The target is the bacterial citrate lyase acyl carrier protein.

Target sequence: MNIKKQAISGTLLSNDCLVAIEPGDGDIEIQIESIVKDAFGDQIEKAIREKLSEMNIVSCRVKIEDKGALDCTIKARVEVAVNRSYE

Starting nanobody, numbered sequentially along the chain: QVQLVESGGGLVQTGGSLRLSCAASGRTLRDYIVGWFRQAPGKEREFVSSIIVSNGWTFYANSVKGRFTISRDNAKNTVYLQMNSLKAEDTAVYYCAAIDLERVTGGPFGDYAYWGQGTQVTVSS

The predicted pose of the binder on its target:
Amino acid sequence: MNIKKQAISGTLLSNDCLVAIEPGDGDIEIQIESIVKDAFGDQIEKAIREKLSEMNIVSCRVKIEDKGALDCTIKARVEVAVNRSYE
Amino acid sequence: QVQLVESGGGLVQTGGSLRLSCAASGRTLRDYIVGWFRQAPGKEREFVSSIIVSNGWTFYANSVKGRFTISRDNAKNTVYLQMNSLKAEDTAVYYCAAIDLERVTGGPFGDYAYWGQGTQVTVSS
């Protein structure tokens, strides 16, 4: 599966996250924006990588701004962004 | 309803620089994604760059990465496109466009709701 274009999903409201995805250069790069990144960054990255693996994505760049989203919300926003990126 | 006015276009030599401005009135751009698009004669309008105004995330077409920089000035309700190392293929009418972030579909390429009238950029050798 190849990401074909940039796409976004989600909001910056409480308990949500904003996810952007774009084509990668043969690997997965994840950029996390959060003032609590030291405490929760590994958990957020794991949720993103798990969803990307489930969707067979092996190359992309992901940005996330998290406002306290649950893992299931993060995974849902990633899935929607991936689906929007296919053309 | 937001109204957008582009400025800063003109004639510049290859390798030169221009800064385009997209000034908004009617509504603050805070909750919008703002994009720059361009259209050369006989070609389809193409995405150049965009910014999510609330958090400053930026997106670029591959053809302009490293040469163009999009930025925002919230106090002036204005978005800028700094264009460096200009090439003949950058010649086009440049359009500023905006859409509410919560209404965008398909990411930075979605259906933008508000459009400026365009500003001509001409790059001569």

All structures and outcomes here come from computational prediction, and none is measured.

The first mutant, Ser54Ala in CDR2 with Gly107Phe in CDR3, is predicted to bind better and becomes the best design so far. Position 54 still only grazes target Leu12. The new ring at 107 rests on target Lys5 and Gln6, plausibly covering surface that glycine cannot. Binder Phe109 shifts onto target Ala7 and Ile8, and the binder's Val104 backbone gains a hydrogen bond to target Arg84.

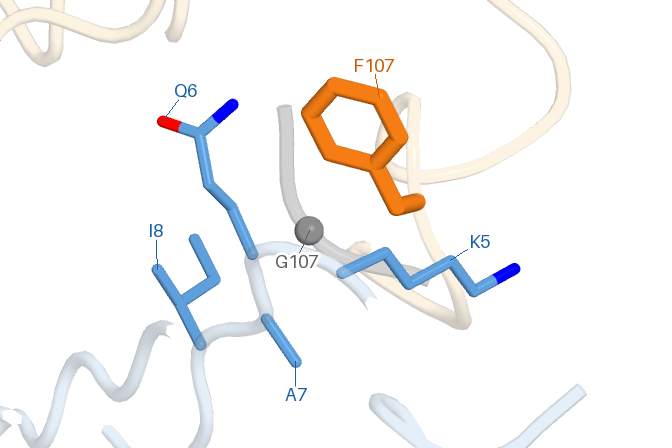
Gly107Phe beside target Lys5, Gln6, Ala7 and Ile8, with the old side chain gray, the new one orange and target residues blue. Throughout, dashed lines are the polar contacts of just the one model drawn; only those that persist from model to model count as bonds in the text.

Asn55Ala in CDR2 with Phe109Tyr in CDR3 is predicted to bind much worse. Alanine gives up the asparagine's hydrogen bond to target Glu65 and its packing against target Leu12. Tyrosine loses hold of target Ala7 and Ile8, perhaps because its hydroxyl suits that nonpolar patch poorly.

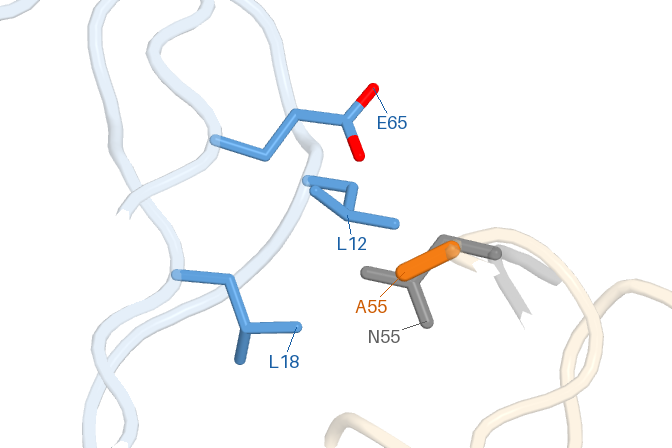
Asn55Ala near target Leu12, Leu18 and Glu65.

For Asn55Arg with Phe107Gly, predicted binding is far worse. Arginine might seem a natural partner for target Glu65, but no reliable complex emerges, so contacts cannot explain the loss.

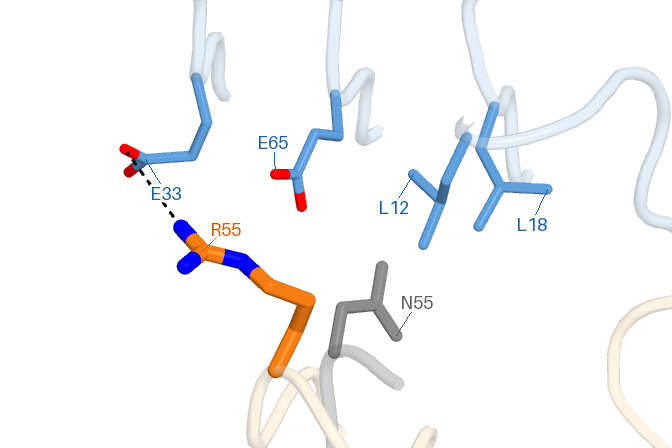
Asn55Arg with target Leu12, Leu18, Glu33 and Glu65.

The mutant carrying Ala54Ile and Phe109Gly is predicted to bind worse. Isoleucine reaches target Leu12, but binder Asn55 loses that same contact. Glycine leaves nothing to cover target Ala7 and Ile8, which may outweigh any gain at 54.

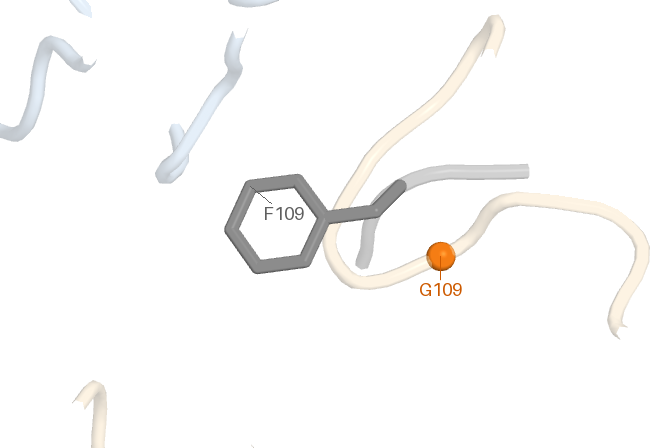
Phe109Gly, with the old binder laid onto the new pose and no target residue near enough to draw.

Two CDR3 replacements, Leu101Ala and Val104Leu, give much worse predicted binding. Alanine loses the leucine's light touch on target Ile8 and Leu18. Leu104 only brushes target Ile8 and lacks the backbone bond to target Arg84, suggesting that the longer side chain fits less well than valine.

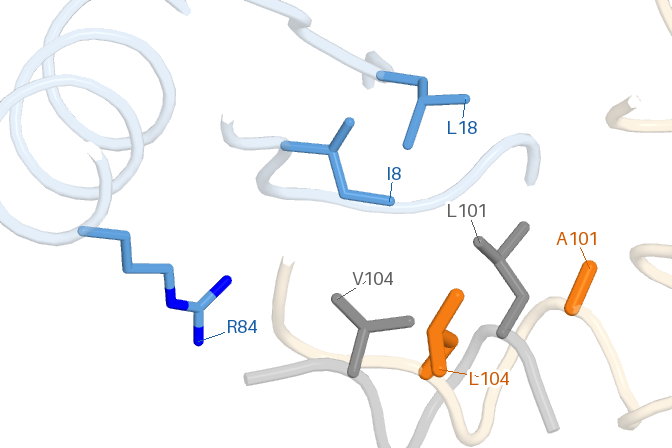
Val104Leu and Leu101Ala around target Ile8, Leu18 and Arg84.

Ile33Val in CDR1 with Asp100Leu in CDR3 is predicted to bind better, and both replacements are kept. Neither new residue makes a lasting contact with the target, but binder Leu101 now settles against target Leu18. The benefit may be indirect, through the shape of CDR3.

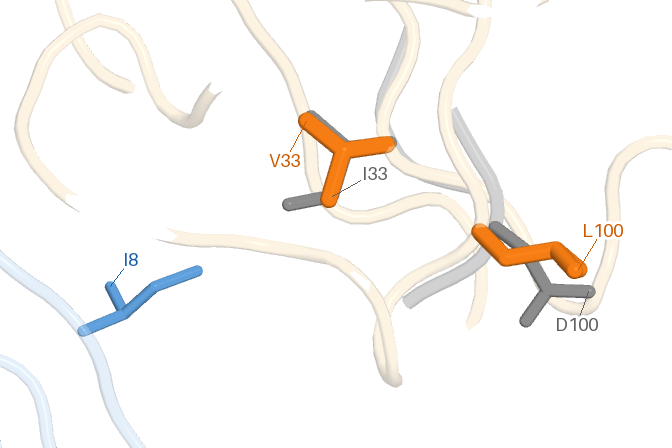
Ile33Val and Asp100Leu, shown with target Ile8.

Phe59His in CDR2 with Gly106Trp in CDR3 is predicted to bind worse than the best design so far. Phe59 lay across target Gln6, Ile8 and Ala20, whereas the more polar histidine just grazes Gln6. Tryptophan finds target Lys5 and Ala7, and CDR3 gains backbone bonds. These apparently fail to offset the losses, which include binder Ile52's packing on target Ile8 and Leu18.

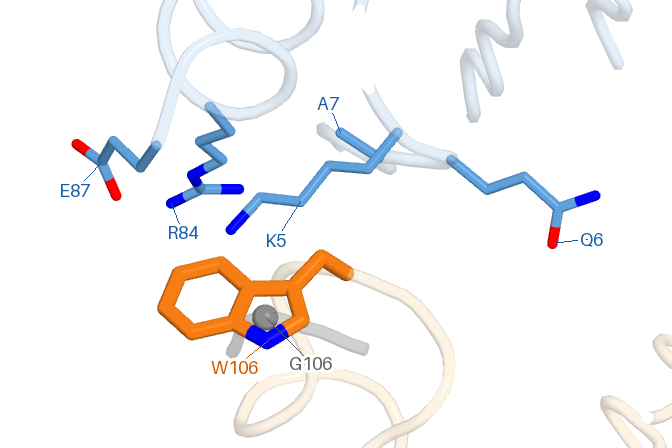
Gly106Trp near target Lys5, Gln6, Ala7, Arg84 and Glu87, with the old binder laid onto the new pose.

With Asn55Asp and Phe109Tyr, the nanobody is predicted to bind far worse, and it has no dependable pose. Aspartate would put a negative charge by target Glu65 and cannot donate the amide's hydrogen bond, though this is only a chemical inference.

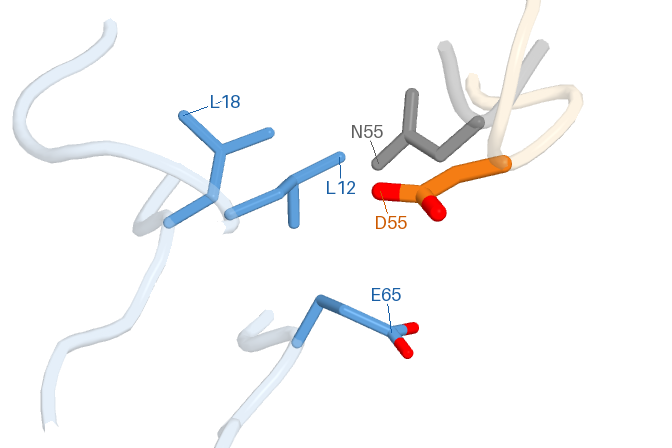
Asn55Asp near target Leu12, Leu18 and Glu65.

Phe107Leu with Phe109Trp makes predicted binding worse. Leucine keeps the contact with target Lys5 but not Gln6. Tryptophan fails to settle on target Ala7 and Ile8, so a bigger ring does not appear to substitute for phenylalanine.

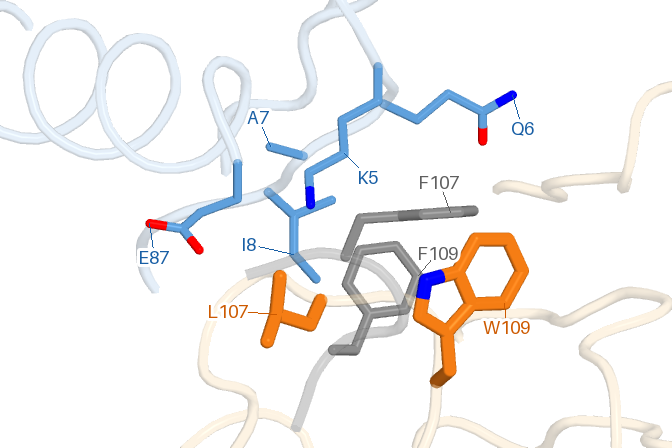
Phe107Leu and Phe109Trp with target Lys5, Gln6, Ala7, Ile8 and Glu87.

The CDR3 pair Phe107Gly and Pro108Tyr is predicted to bind better and becomes the best design so far. Tyr108 takes over the packing on target Lys5 and Gln6 and adds a backbone-to-backbone hydrogen bond with Gln6, using an NH group or carbonyl that the detached proline did not offer there. Gly107 bonds to the backbone of target Arg84, and the binder's Thr105 backbone also bonds to that residue. Moving the ring one place along seems to preserve the packing while letting the main chain engage.

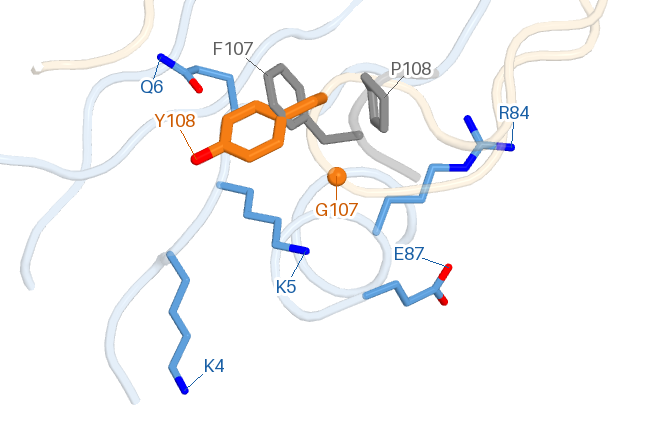
Phe107Gly and Pro108Tyr among target Lys4, Lys5, Gln6, Arg84 and Glu87.

Asn55Ser with Gly107Pro is predicted to bind much worse. The shorter serine loses the bond to target Glu65 and the packing on target Leu12. Proline, rigid and without a backbone NH, touches target Lys5, Ser85 and Glu87, but binder positions 105 and 107 both lose their bonds to target Arg84.

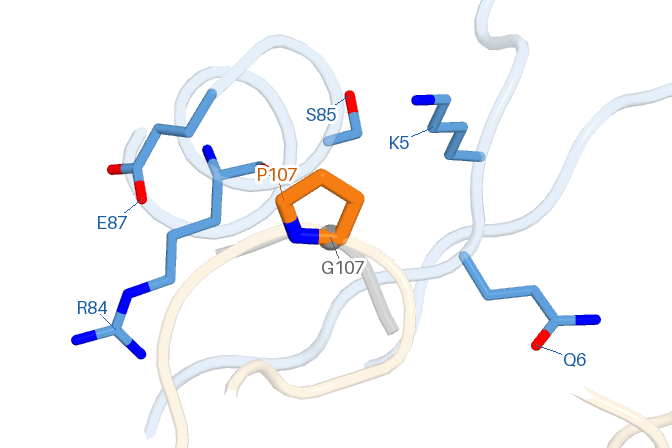
Gly107Pro beside target Lys5, Gln6, Arg84, Ser85 and Glu87.

Predicted binding is far worse for Phe59Leu with Phe109Tyr. Leucine holds target Gln6 but not Ile8 or Ala20, suggesting that position 59 needs a broad ring as well as nonpolar character. Tyr109 moves from target Ala7 and Ile8 to Lys5, and the backbone bonds from binder Tyr60 to target Gln6 and from binder Gly107 to target Arg84 disappear.

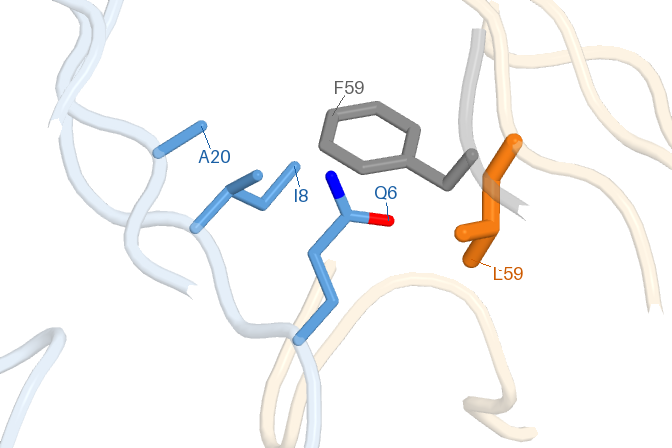
Phe59Leu with target Gln6, Ile8 and Ala20.

The Asn55His and Phe109Val mutant is predicted to bind much worse. It alters the residues facing target Glu65 and Ile8 at once, and its placement is too uncertain to show which matters more.

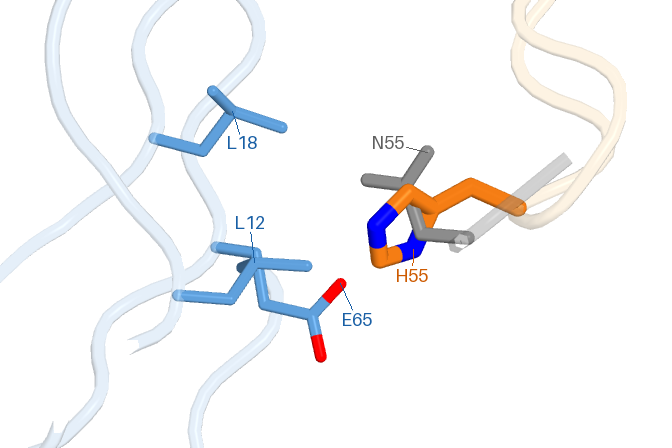
Asn55His near target Leu12, Leu18 and Glu65.

Asn55His with Trp57Glu, both in CDR2, gives far worse predicted binding and no trustworthy pose. Trp57 had spread over target Leu18, Ala20, Lys63, Ile64 and Glu65. A small, charged glutamate is unlikely to replace that broad cover.

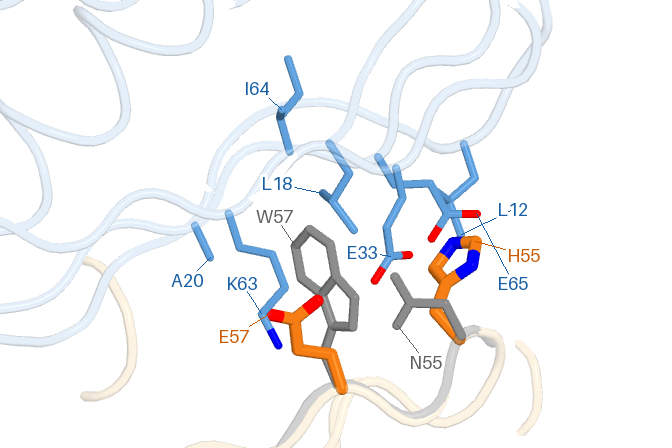
Trp57Glu and Asn55His laid onto the earlier pose, with target Leu12, Leu18, Ala20, Lys63, Ile64 and Glu65.

Gly106Ala with Tyr108Arg is predicted to bind far worse. Position 106 remains marginal to the interface, while arginine loses the tyrosine's packing and backbone bond, possibly disfavored by the positive charge of target Lys5. Binder Ile52 and Phe59 also come away from target Ile8.

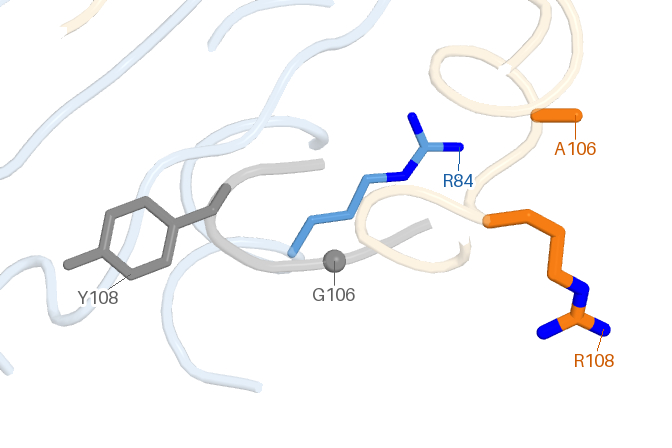
Tyr108Arg and Gly106Ala with target Arg84, the old binder laid onto the new pose.

For Val104Leu with Tyr108Val, the prediction is much worse binding. Leucine still rests on target Ile8 but again lacks the bond to target Arg84. Valine only skims target Gln6, Ala7 and Ile8, and is probably too short to cover Lys5 as the ring did.

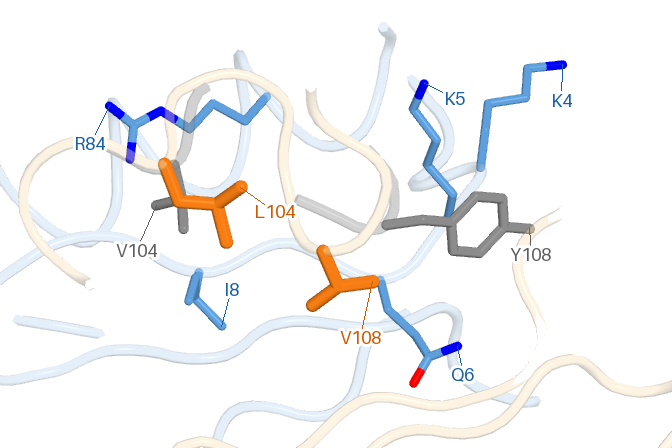
Tyr108Val and Val104Leu near target Lys4, Lys5, Gln6, Ile8 and Arg84.

Leu101Phe with Val104Ile is predicted to bind far worse. Isoleucine preserves the valine's contacts, and Phe101 adds target Ile8 to its contact with Leu18. However, binder Ile52 loses target Leu18 and binder Phe59 loses target Ile8. The extra bulk may crowd out these neighbors, though the contacts hardly explain so large a drop.

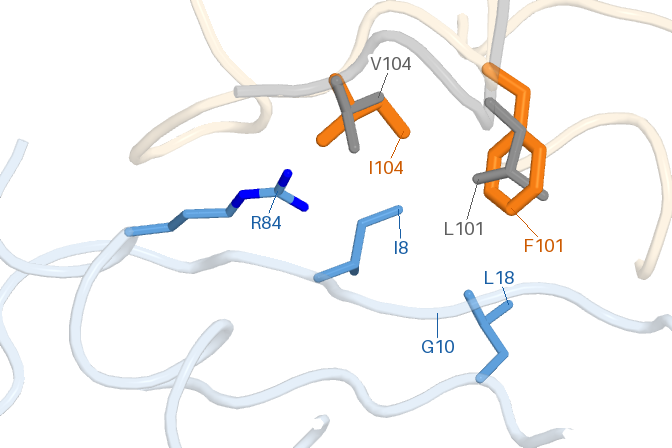
Leu101Phe and Val104Ile around target Ile8, Gly10, Leu18 and Arg84.

Combining Asn55Asp with Leu101Phe makes predicted binding much worse. Aspartate sits close to the like-charged target Glu65, turning a hydrogen bond into a probable repulsion. Phe101 lies on target Ile8 and Leu18, and binder Ile52 again loses Leu18.

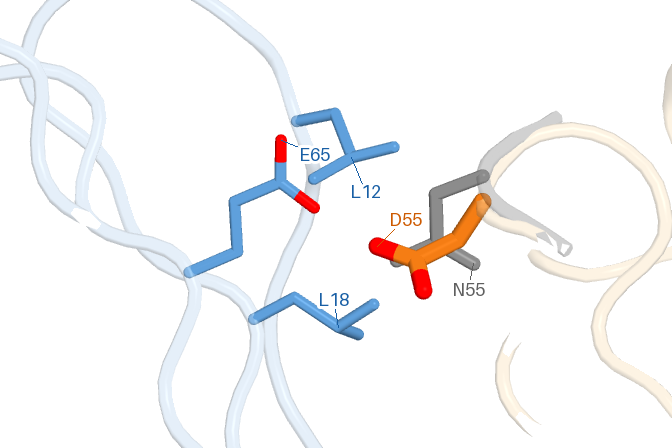
Asn55Asp beside target Leu12, Leu18 and Glu65.

The mutant with Trp57Gln and Gly106Trp is predicted to bind far worse. No credible complex forms, so the cause is uncertain, but even a neutral glutamine lacks the flat surface that Trp57 laid over target Leu18 and Ala20.

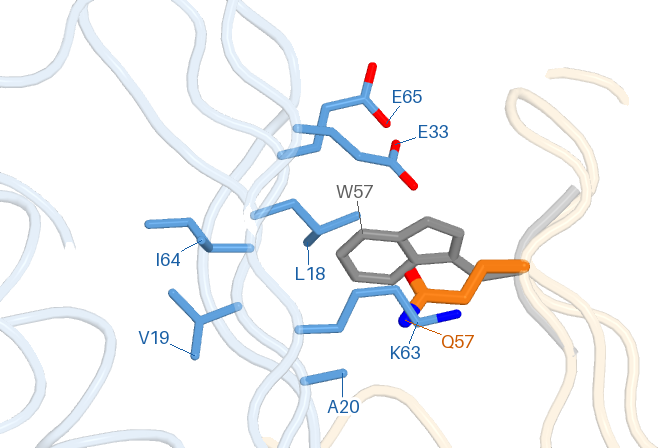
Trp57Gln laid onto the earlier pose, with target Leu18, Ala20, Lys63, Ile64 and Glu65.

The best design overall carries Ile33Val, Ser54Ala, Asp100Leu and Pro108Tyr, with position 107 back at glycine. It is predicted to bind much better than the starting nanobody, with a confidently modelled interface.

Final sequence: QVQLVESGGGLVQTGGSLRLSCAASGRTLRDYVVGWFRQAPGKEREFVSSIIVANGWTFYANSVKGRFTISRDNAKNTVYLQMNSLKAEDTAVYYCAAILLERVTGGYFGDYAYWGQGTQVTVSS

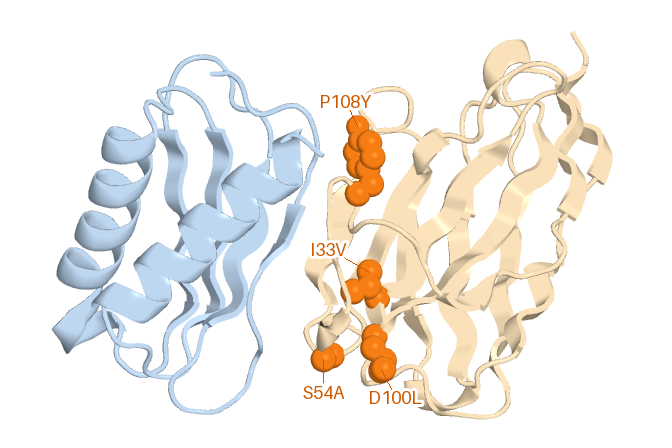
The final complex, with the target pale blue, the binder pale orange and side chains that differ from the start as orange spheres.

Replacements always came in pairs, so preferences at single positions are inferences. The predictions favor well-fitted nonpolar cover of the target's strands around Ala7, Ile8, Leu18 and Ala20. On the binder, that means tryptophan at 57, phenylalanine at 59 and 109, and the aliphatic Ile52, Leu101 and Val104. They also favor asparagine at binder position 55, a small neutral donor for target Glu65.

In the binder's CDR3, the favored arrangement is an aromatic ring over target Lys5 and Gln6, best supplied by Tyr108 next to a flexible Gly107. This goes with backbone hydrogen bonds from binder residues 104, 105 and 107 to target Arg84, and from 108 and framework Tyr60 to target Gln6.

The predictions argue against a negative charge at binder position 55, smaller or more polar residues at 57 and 59, and extra bulk at 101, 104 or 106. They also disfavor proline at 107, arginine or valine at 108, and even close aromatic relatives of phenylalanine at 109.